# Minibinder design against an Arf-GAP domain-containing protein from Protostomia

Target sequence: MSSRSERDKAKQLQEKCQSVLNALLRDEDNKYCVDCDSKGPRWASWNIGVFLCIRCAGIHRNLGVHISKVKSVNLDSWTPEQVVSLQQMGNSS

Starting binder: SKKLIKKIAKKALKKAIEKLKEEGEDELLKEVLKVVDIEEMEDNYVKFKTKDEEPAVKMEMDIQGDTVYVVIVQKGGESWTQLSFPLEEVLNQ

Backbone model:
Amino acid sequence: MSSRSERDKAKQLQEKCQSVLNALLRDEDNKYCVDCDSKGPRWASWNIGVFLCIRCAGIHRNLGVHISKVKSVNLDSWTPEQVVSLQQMGNSS
Amino acid sequence: SKKLIKKIAKKALKKAIEKLKEEGEDELLKEVLKVVDIEEMEDNYVKFKTKDEEPAVKMEMDIQGDTVYVVIVQKGGESWTQLSFPLEEVLNQ
Repeated sequence: MSSRSERDKAKQLQEKCQSVLNALLRDEDNKYCVDCDSKGPRWASWNIGVFLCIRCAGIHRNLGVHISKVKSVNLDSWTPEQVVSLQQMGNSS
Repeated sequence: SKKLIKKIAKKALKKAIEKLKEEGEDELLKEVLKVVDIEEMEDNYVKFKTKDEEPAVKMEMDIQGDTVYVVIVQKGGESWTQLSFPLEEVLNQ
């Protein structure tokens, strides 16, 4: 069981990761799903570095994690490594 | 409009509860019934708020075209549950 200090640090880190993701979604490059151009993607493949709508996220899930590692921007927890991957790539890359 | 999106979200949640009952998803249903409010709202999008500070699930509604998605993500999991309903069916509830 983690200490209170460790839990506070983890929460703070998650909030920072979330803030970076939200800023990435405001970037014009990431306002549309990379696969189908649907407006307002809320999923991301963090190994490919792209943002996806829920329909295309489901397609990516069916491809398997060795191809695409998909998480919900708003519902899942993110690590800095995953967020850095998205920062370096994005939908235009 | 925000009033319409809020109304659709409440109806979509009701449809999701009915569907989970029909499928016998009792554990997931327990968490869905904890929804008490809307945490975030955008065009065609709602993130739900549960009564727990550290909820076991997080939920959103996302409208893509004529389909309403209700998405449920379990804490720490790499899978998600998504339910889909025709928008017309949600509105006619």

Nothing was tested at the bench, so all structures and changes in binding here are computational predictions.

## 1. E42M

The first swap replaced binder E42, which formed a salt bridge with target R42. Predicted binding was weaker than for the starting design, which remained the parent (the best design so far). The variant could not be placed reliably, perhaps because neutral methionine offered the arginine no opposite charge.

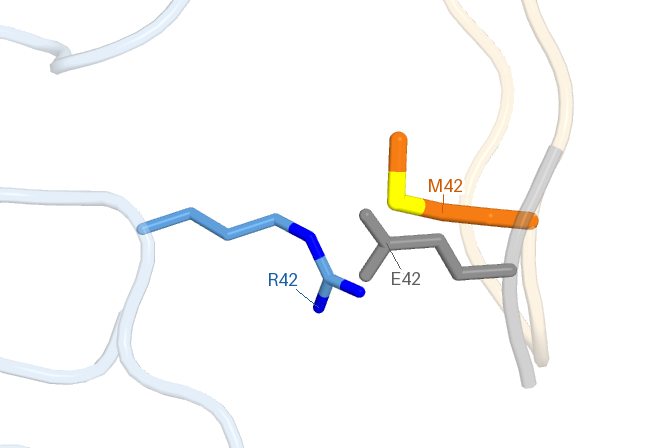
E42M near target R42, with the old side chain in gray, the new one in orange and target residues in blue. In every panel, a dashed line is a polar contact in that particular model; the description keeps to bonds found in a majority of the models.

## 2. D62E

Binder D62, on the third strand, only grazed target R42 and I54. With glutamate there, computed binding went up, and this became the parent. E62 made a salt bridge to target R42, hydrogen-bonded to W43 and rested against I54, while binder Q64 gained contact with target C53. The extra methylene probably brought the carboxylate within reach of its partners.

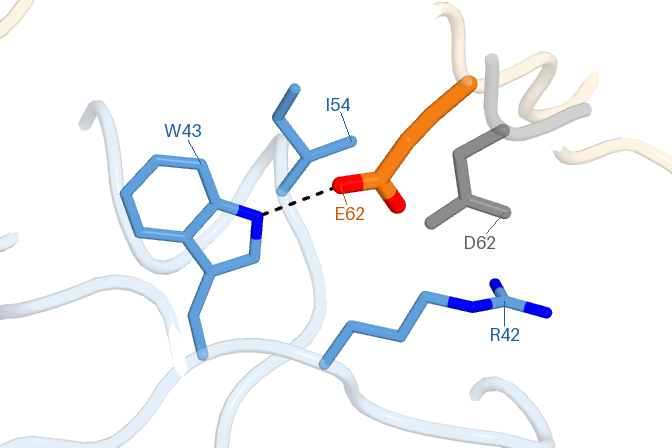
D62E with target R42, W43 and I54.

## 3. K58Y and E62R

Binder K58 lay against target L75, and E62 engaged target R42, W43 and I54. Swapping both made predicted binding much weaker, and the parent stood. No dependable pose emerged. An arginine facing target R42 would likely be repelled, though the tyrosine may also have contributed.

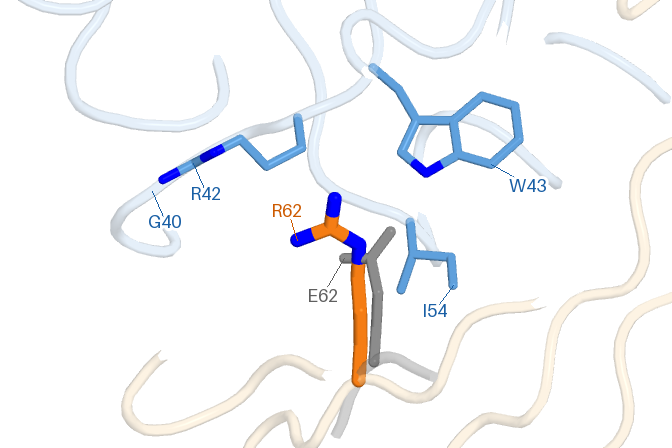
E62R with target G40, R42, W43 and I54.

## 4. E42P and V73A

This step changed binder E42, paired with target R42, and V73, which touched target L75. Computed binding fell, so neither swap was kept. A73 still reached L75, but P42 hardly met the arginine. Binder E62 also lost its salt bridge, and K47 let go of target N74 and L75. New contacts, including a salt bridge from binder E78 to target K71, apparently did not compensate.

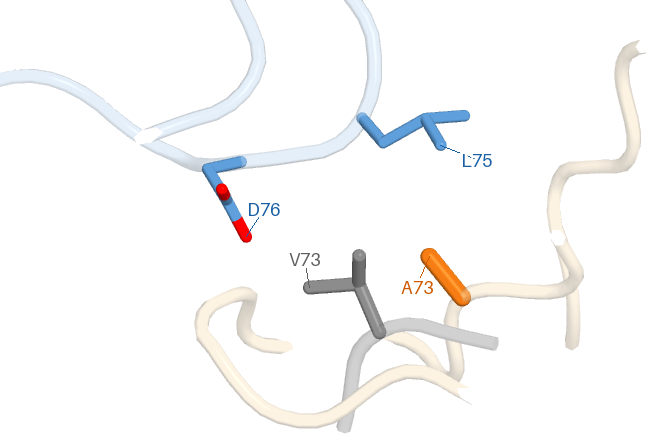
V73A with target L75 and D76.

## 5. E42G and E60K

Binder E42 was swapped again, this time alongside E60, which leaned on target L75. The pair weakened predicted binding and was dropped. K60 touched target W43 and L75 and hydrogen-bonded to S72 and N74. However, G42 made no lasting contact, binder Y45 lost its hydrogen bond to target N74, and E62 lost its salt bridge. Leaving target R42 without either acidic partner may have outweighed the gains.

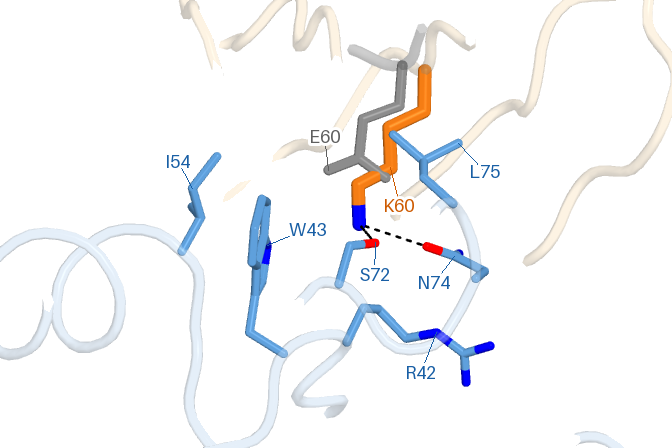
E60K with target R42, W43, I54, S72, N74 and L75.

## 6. E62M

Methionine replaced binder E62, the partner of target R42, W43 and I54. Computed binding dropped sharply, leaving the parent in place. M62 kept only the I54 contact. This single swap suggested that a side chain of similar length was not enough without the carboxylate.

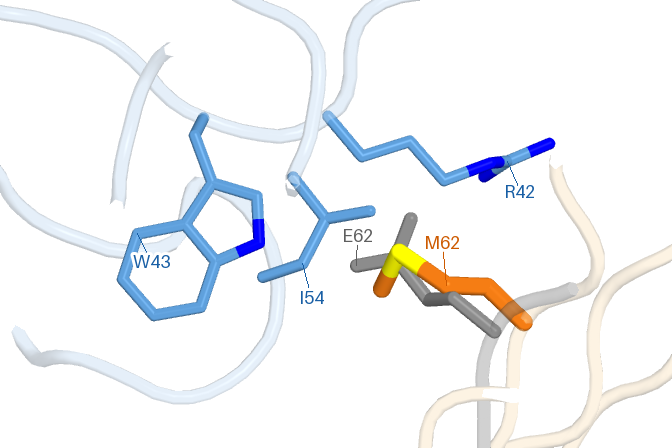
E62M with target R42, W43 and I54.

## 7. M59V

Binder M59 made only glancing contact with target L75. Valine gave weaker predicted binding and was not retained. V59 had no consistent target contact, and binder E62 lost its salt bridge. The branched side chain may have shifted their shared strand, but the contacts did not settle the cause.

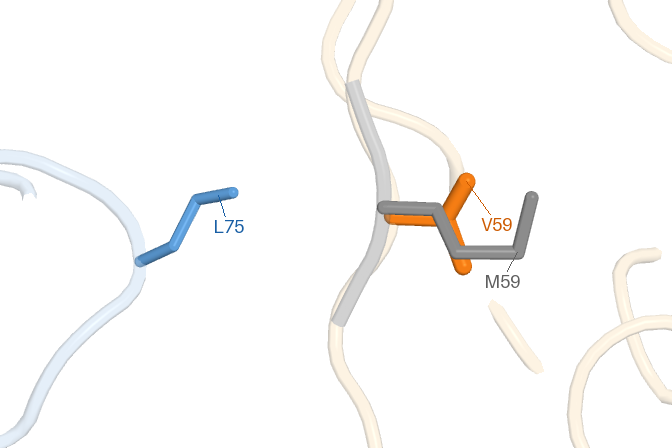
M59V with target L75.

## 8. E60L and E62D

Binder E60, against target L75, became leucine, while E62, beside target R42, W43 and I54, reverted to aspartate. Predicted binding was far weaker, and the parent was unchanged. The binder's position was uncertain. Aspartate probably fell short of R42 again, and the leucine's share could not be separated.

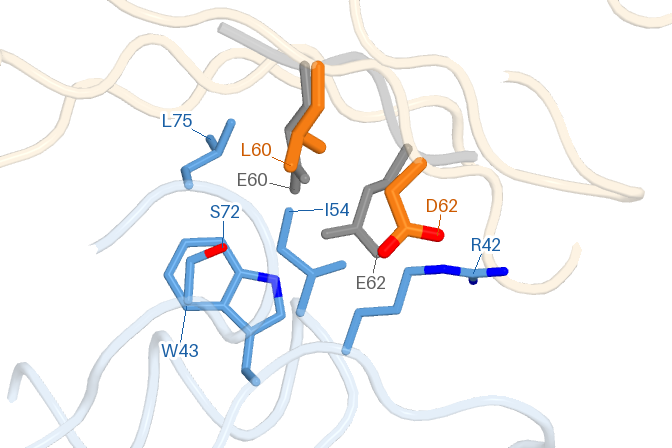
E60L and E62D with target R42, W43, I54, S72 and L75.

## 9. K58P and M59F

These swaps altered neighbors on the binder's third strand: K58 rested on target L75, and M59 skimmed it. Computed binding went down steeply, and both were discarded. No trustworthy complex was obtained. Proline lacks the backbone NH used in strand pairing and may have distorted the sheet, or the bulky phenylalanine may have fitted poorly.

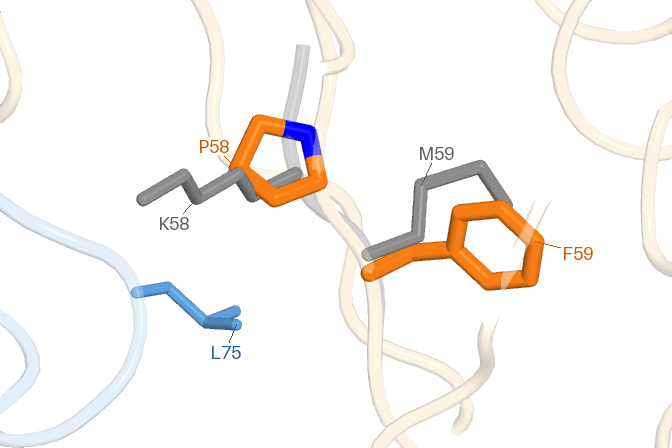
K58P and M59F with target L75.

## 10. Y45E and E62D

Binder Y45 lay against target R42 and hydrogen-bonded to N74, while E62 held R42, W43 and I54. Changing both brought a large drop in computed binding, so the parent stayed. The variant had no well-defined placement. Losing the ring and shortening the acid plausibly loosened the hold on target R42 in two places.

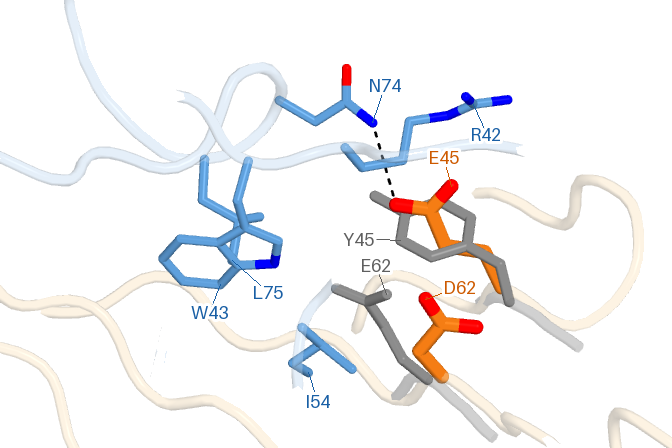
Y45E and E62D with target R42, W43, I54, N74 and L75.

## 11. W80A and Q82I

Binder W80, in a loop, covered target W43, R61 and V70 and hydrogen-bonded to R61 through its backbone. Binder Q82 just brushed target I54 and R61. Together the swaps strengthened predicted binding, giving a new parent.

A80 kept the backbone bond, and I82 settled against target W43 and R61. Binder V71 and V73 gained contact with target L75 and D76, respectively. Binder K47 lost its hydrogen bond to target N74, and E62 touched R42 without a salt bridge. Isoleucine may have taken over the tryptophan's nonpolar role, though neither swap was tested alone.

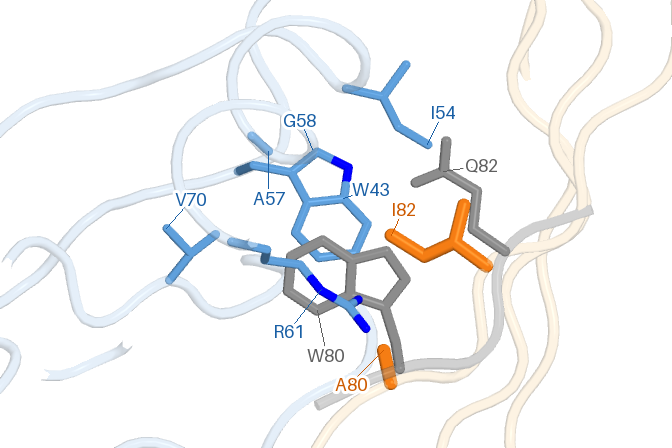
W80A and Q82I with target W43, I54, A57, G58, R61 and V70.

## 12. E22I

Binder E22 sat in the first helix, with no persistent target contact. Computed binding was essentially unchanged by isoleucine, and the parent was retained. I22 also stayed off the target. The salt bridge from binder E62 to target R42 reappeared, suggesting that its presence alone was an imperfect guide to the outcome.

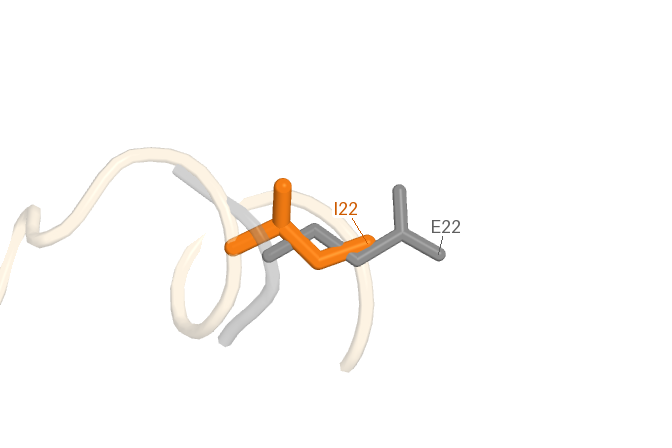
E22I, with no target residue close enough to draw.

## 13. N44S and V71G

Binder N44 was a loop residue without regular target contact, whereas V71 pressed against target W43 and L75. Computed binding rose, and both swaps were carried forward.

S44 remained clear of the target, and G71 only grazed W43, I54 and L75. Binder E60 now touched and hydrogen-bonded to target W43, while E62 gave up its W43 bond and regained the R42 salt bridge. Binder Q64 lost a hydrogen bond to target R55, and I82 lost contact with R61. Removing the valine may have made room around W43, although a role for the serine could not be excluded.

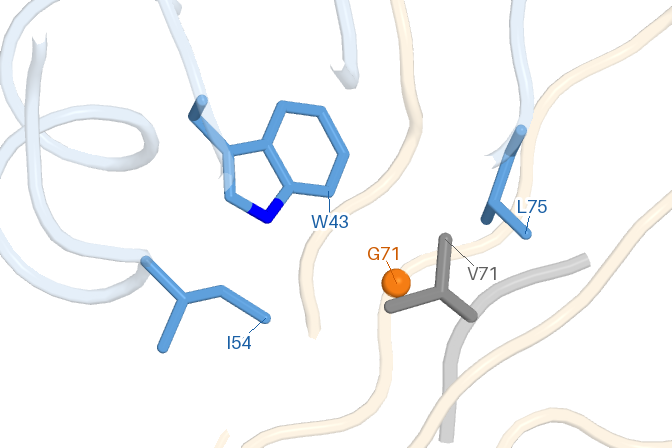
V71G with target W43, I54 and L75.

## 14. Y45D and E78D

Aspartates replaced binder Y45, which contacted target R42 and N74, and E78, which touched target V65. Predicted binding became much weaker, and the parent stood. D45 formed a salt bridge with R42 but lacked the N74 bond. D78 made only faint contacts, while binder S79 and A80 gained hydrogen bonds to the backbone of target V70. As in step 10, an acid seemed a poor substitute for tyrosine, though both steps included a second swap.

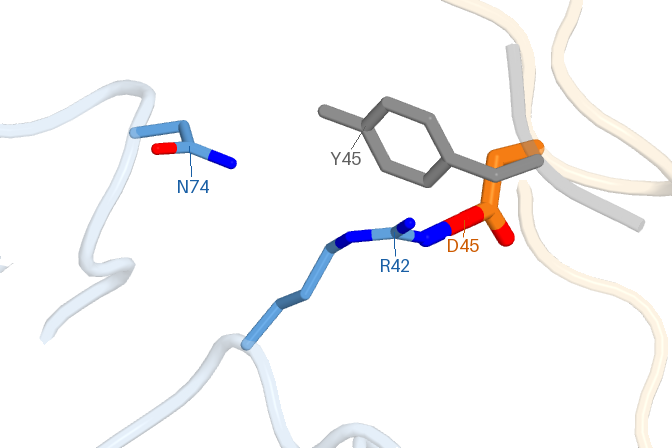
Y45D with target R42 and N74.

## 15. E62K and E78Q

Binder E62 paired with target R42 and touched I54, and binder E78 lay against target V65. With both acids replaced, computed binding fell a long way, and the variant was set aside. K62 still met I54 but put a positive charge beside R42, and Q78 scarcely reached target V65 and V70. Repulsion was the likely main cause, in line with step 3.

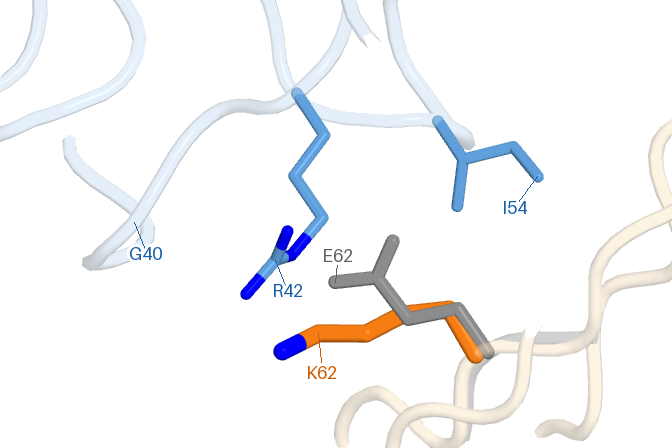
E62K with target G40, R42 and I54.

## 16. M59A and Q64M

Binder M59 skimmed target L75, while Q64 hydrogen-bonded to target S38 and touched C53. Predicted binding was stronger after the swaps, making this the parent. A59 remained marginal to the interface. M64 gave up the hydrogen bond and lay across target C53, I54 and R55. Its flexible, nonpolar side chain probably suited that patch, although the alanine may have helped indirectly.

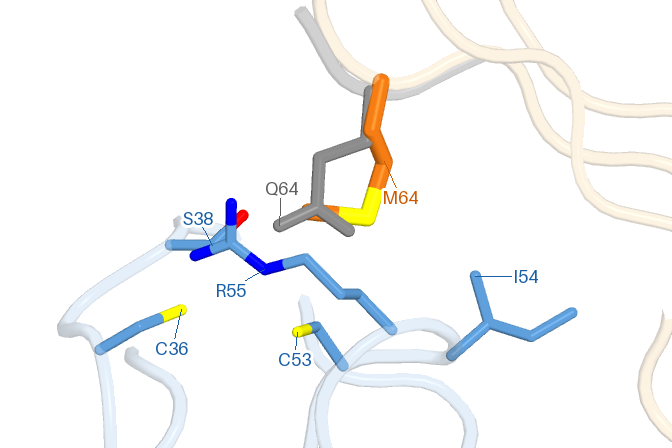
Q64M with target C36, S38, C53, I54 and R55.

## 17. M41I and V73K

Binder M41 had no stable target contact, while V73 nestled against target W43, L75 and D76. Computed binding went down, so the parent was kept. I41 stayed off the target, and K73 retained L75 and made a salt bridge to D76 but lost W43. Binder A80 gained contacts with target L75 and D76, but binder K47, E60 and E62 lost packing against target L75, W43 and R42, respectively. The new charge pair may not have repaid the lost packing, though the isoleucine's effect was unresolved.

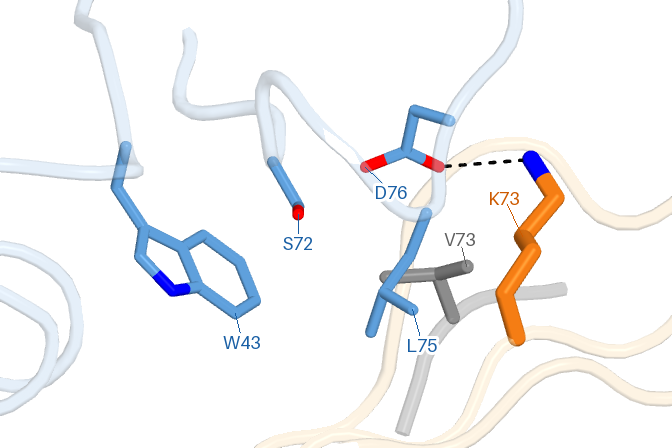
V73K with target W43, S72, L75 and D76.

## The best design and what the target favored

The step 16 design was the best overall, with a confidently modelled interface and far stronger predicted binding than the start. It carried N44S, M59A, D62E, Q64M, V71G, W80A and Q82I.

Final binder: SKKLIKKIAKKALKKAIEKLKEEGEDELLKEVLKVVDIEEMEDSYVKFKTKDEEPAVKAEMEIMGDTVYVGIVQKGGESATILSFPLEEVLNQ

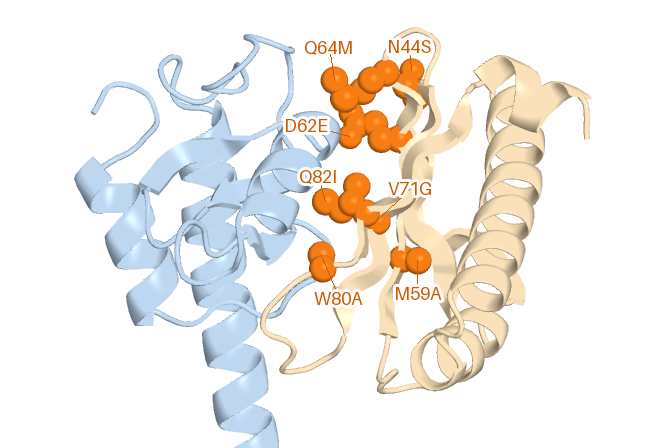
The final complex, with the target in pale blue, the binder in pale orange and side chains that differ from the start as orange spheres.

The predictions favored glutamates at binder positions 42 and 62, both facing target R42. Position 62 gave the clearest evidence: aspartate seemed too short, methionine lacked the charge, and both variants with a basic residue fared much worse. Binder Y45 supported this site by lying against R42 and hydrogen-bonding to target N74.

Elsewhere, the predictions favored moderately sized nonpolar side chains: binder M64 over target C53, I54 and R55, V73 against W43, L75 and D76, and I82 against W43, I54, A57 and G58. Binder Y69 added contact with target I54 and R55. Binder K47, K58 and E60 lined target L75, with K47 also bonding to the N74 backbone and E60 to W43. Small residues were accepted at binder positions 59, 71 and 80, always alongside another swap, and A80 held target R61 through its backbone.

The predictions argued against removing either acid facing target R42, placing positive charge beside it, or putting valine at binder position 59. Less certainly, they disfavored prolines in the binder's strands and trading Y45 or V73 for a charged residue, even when a new salt bridge formed.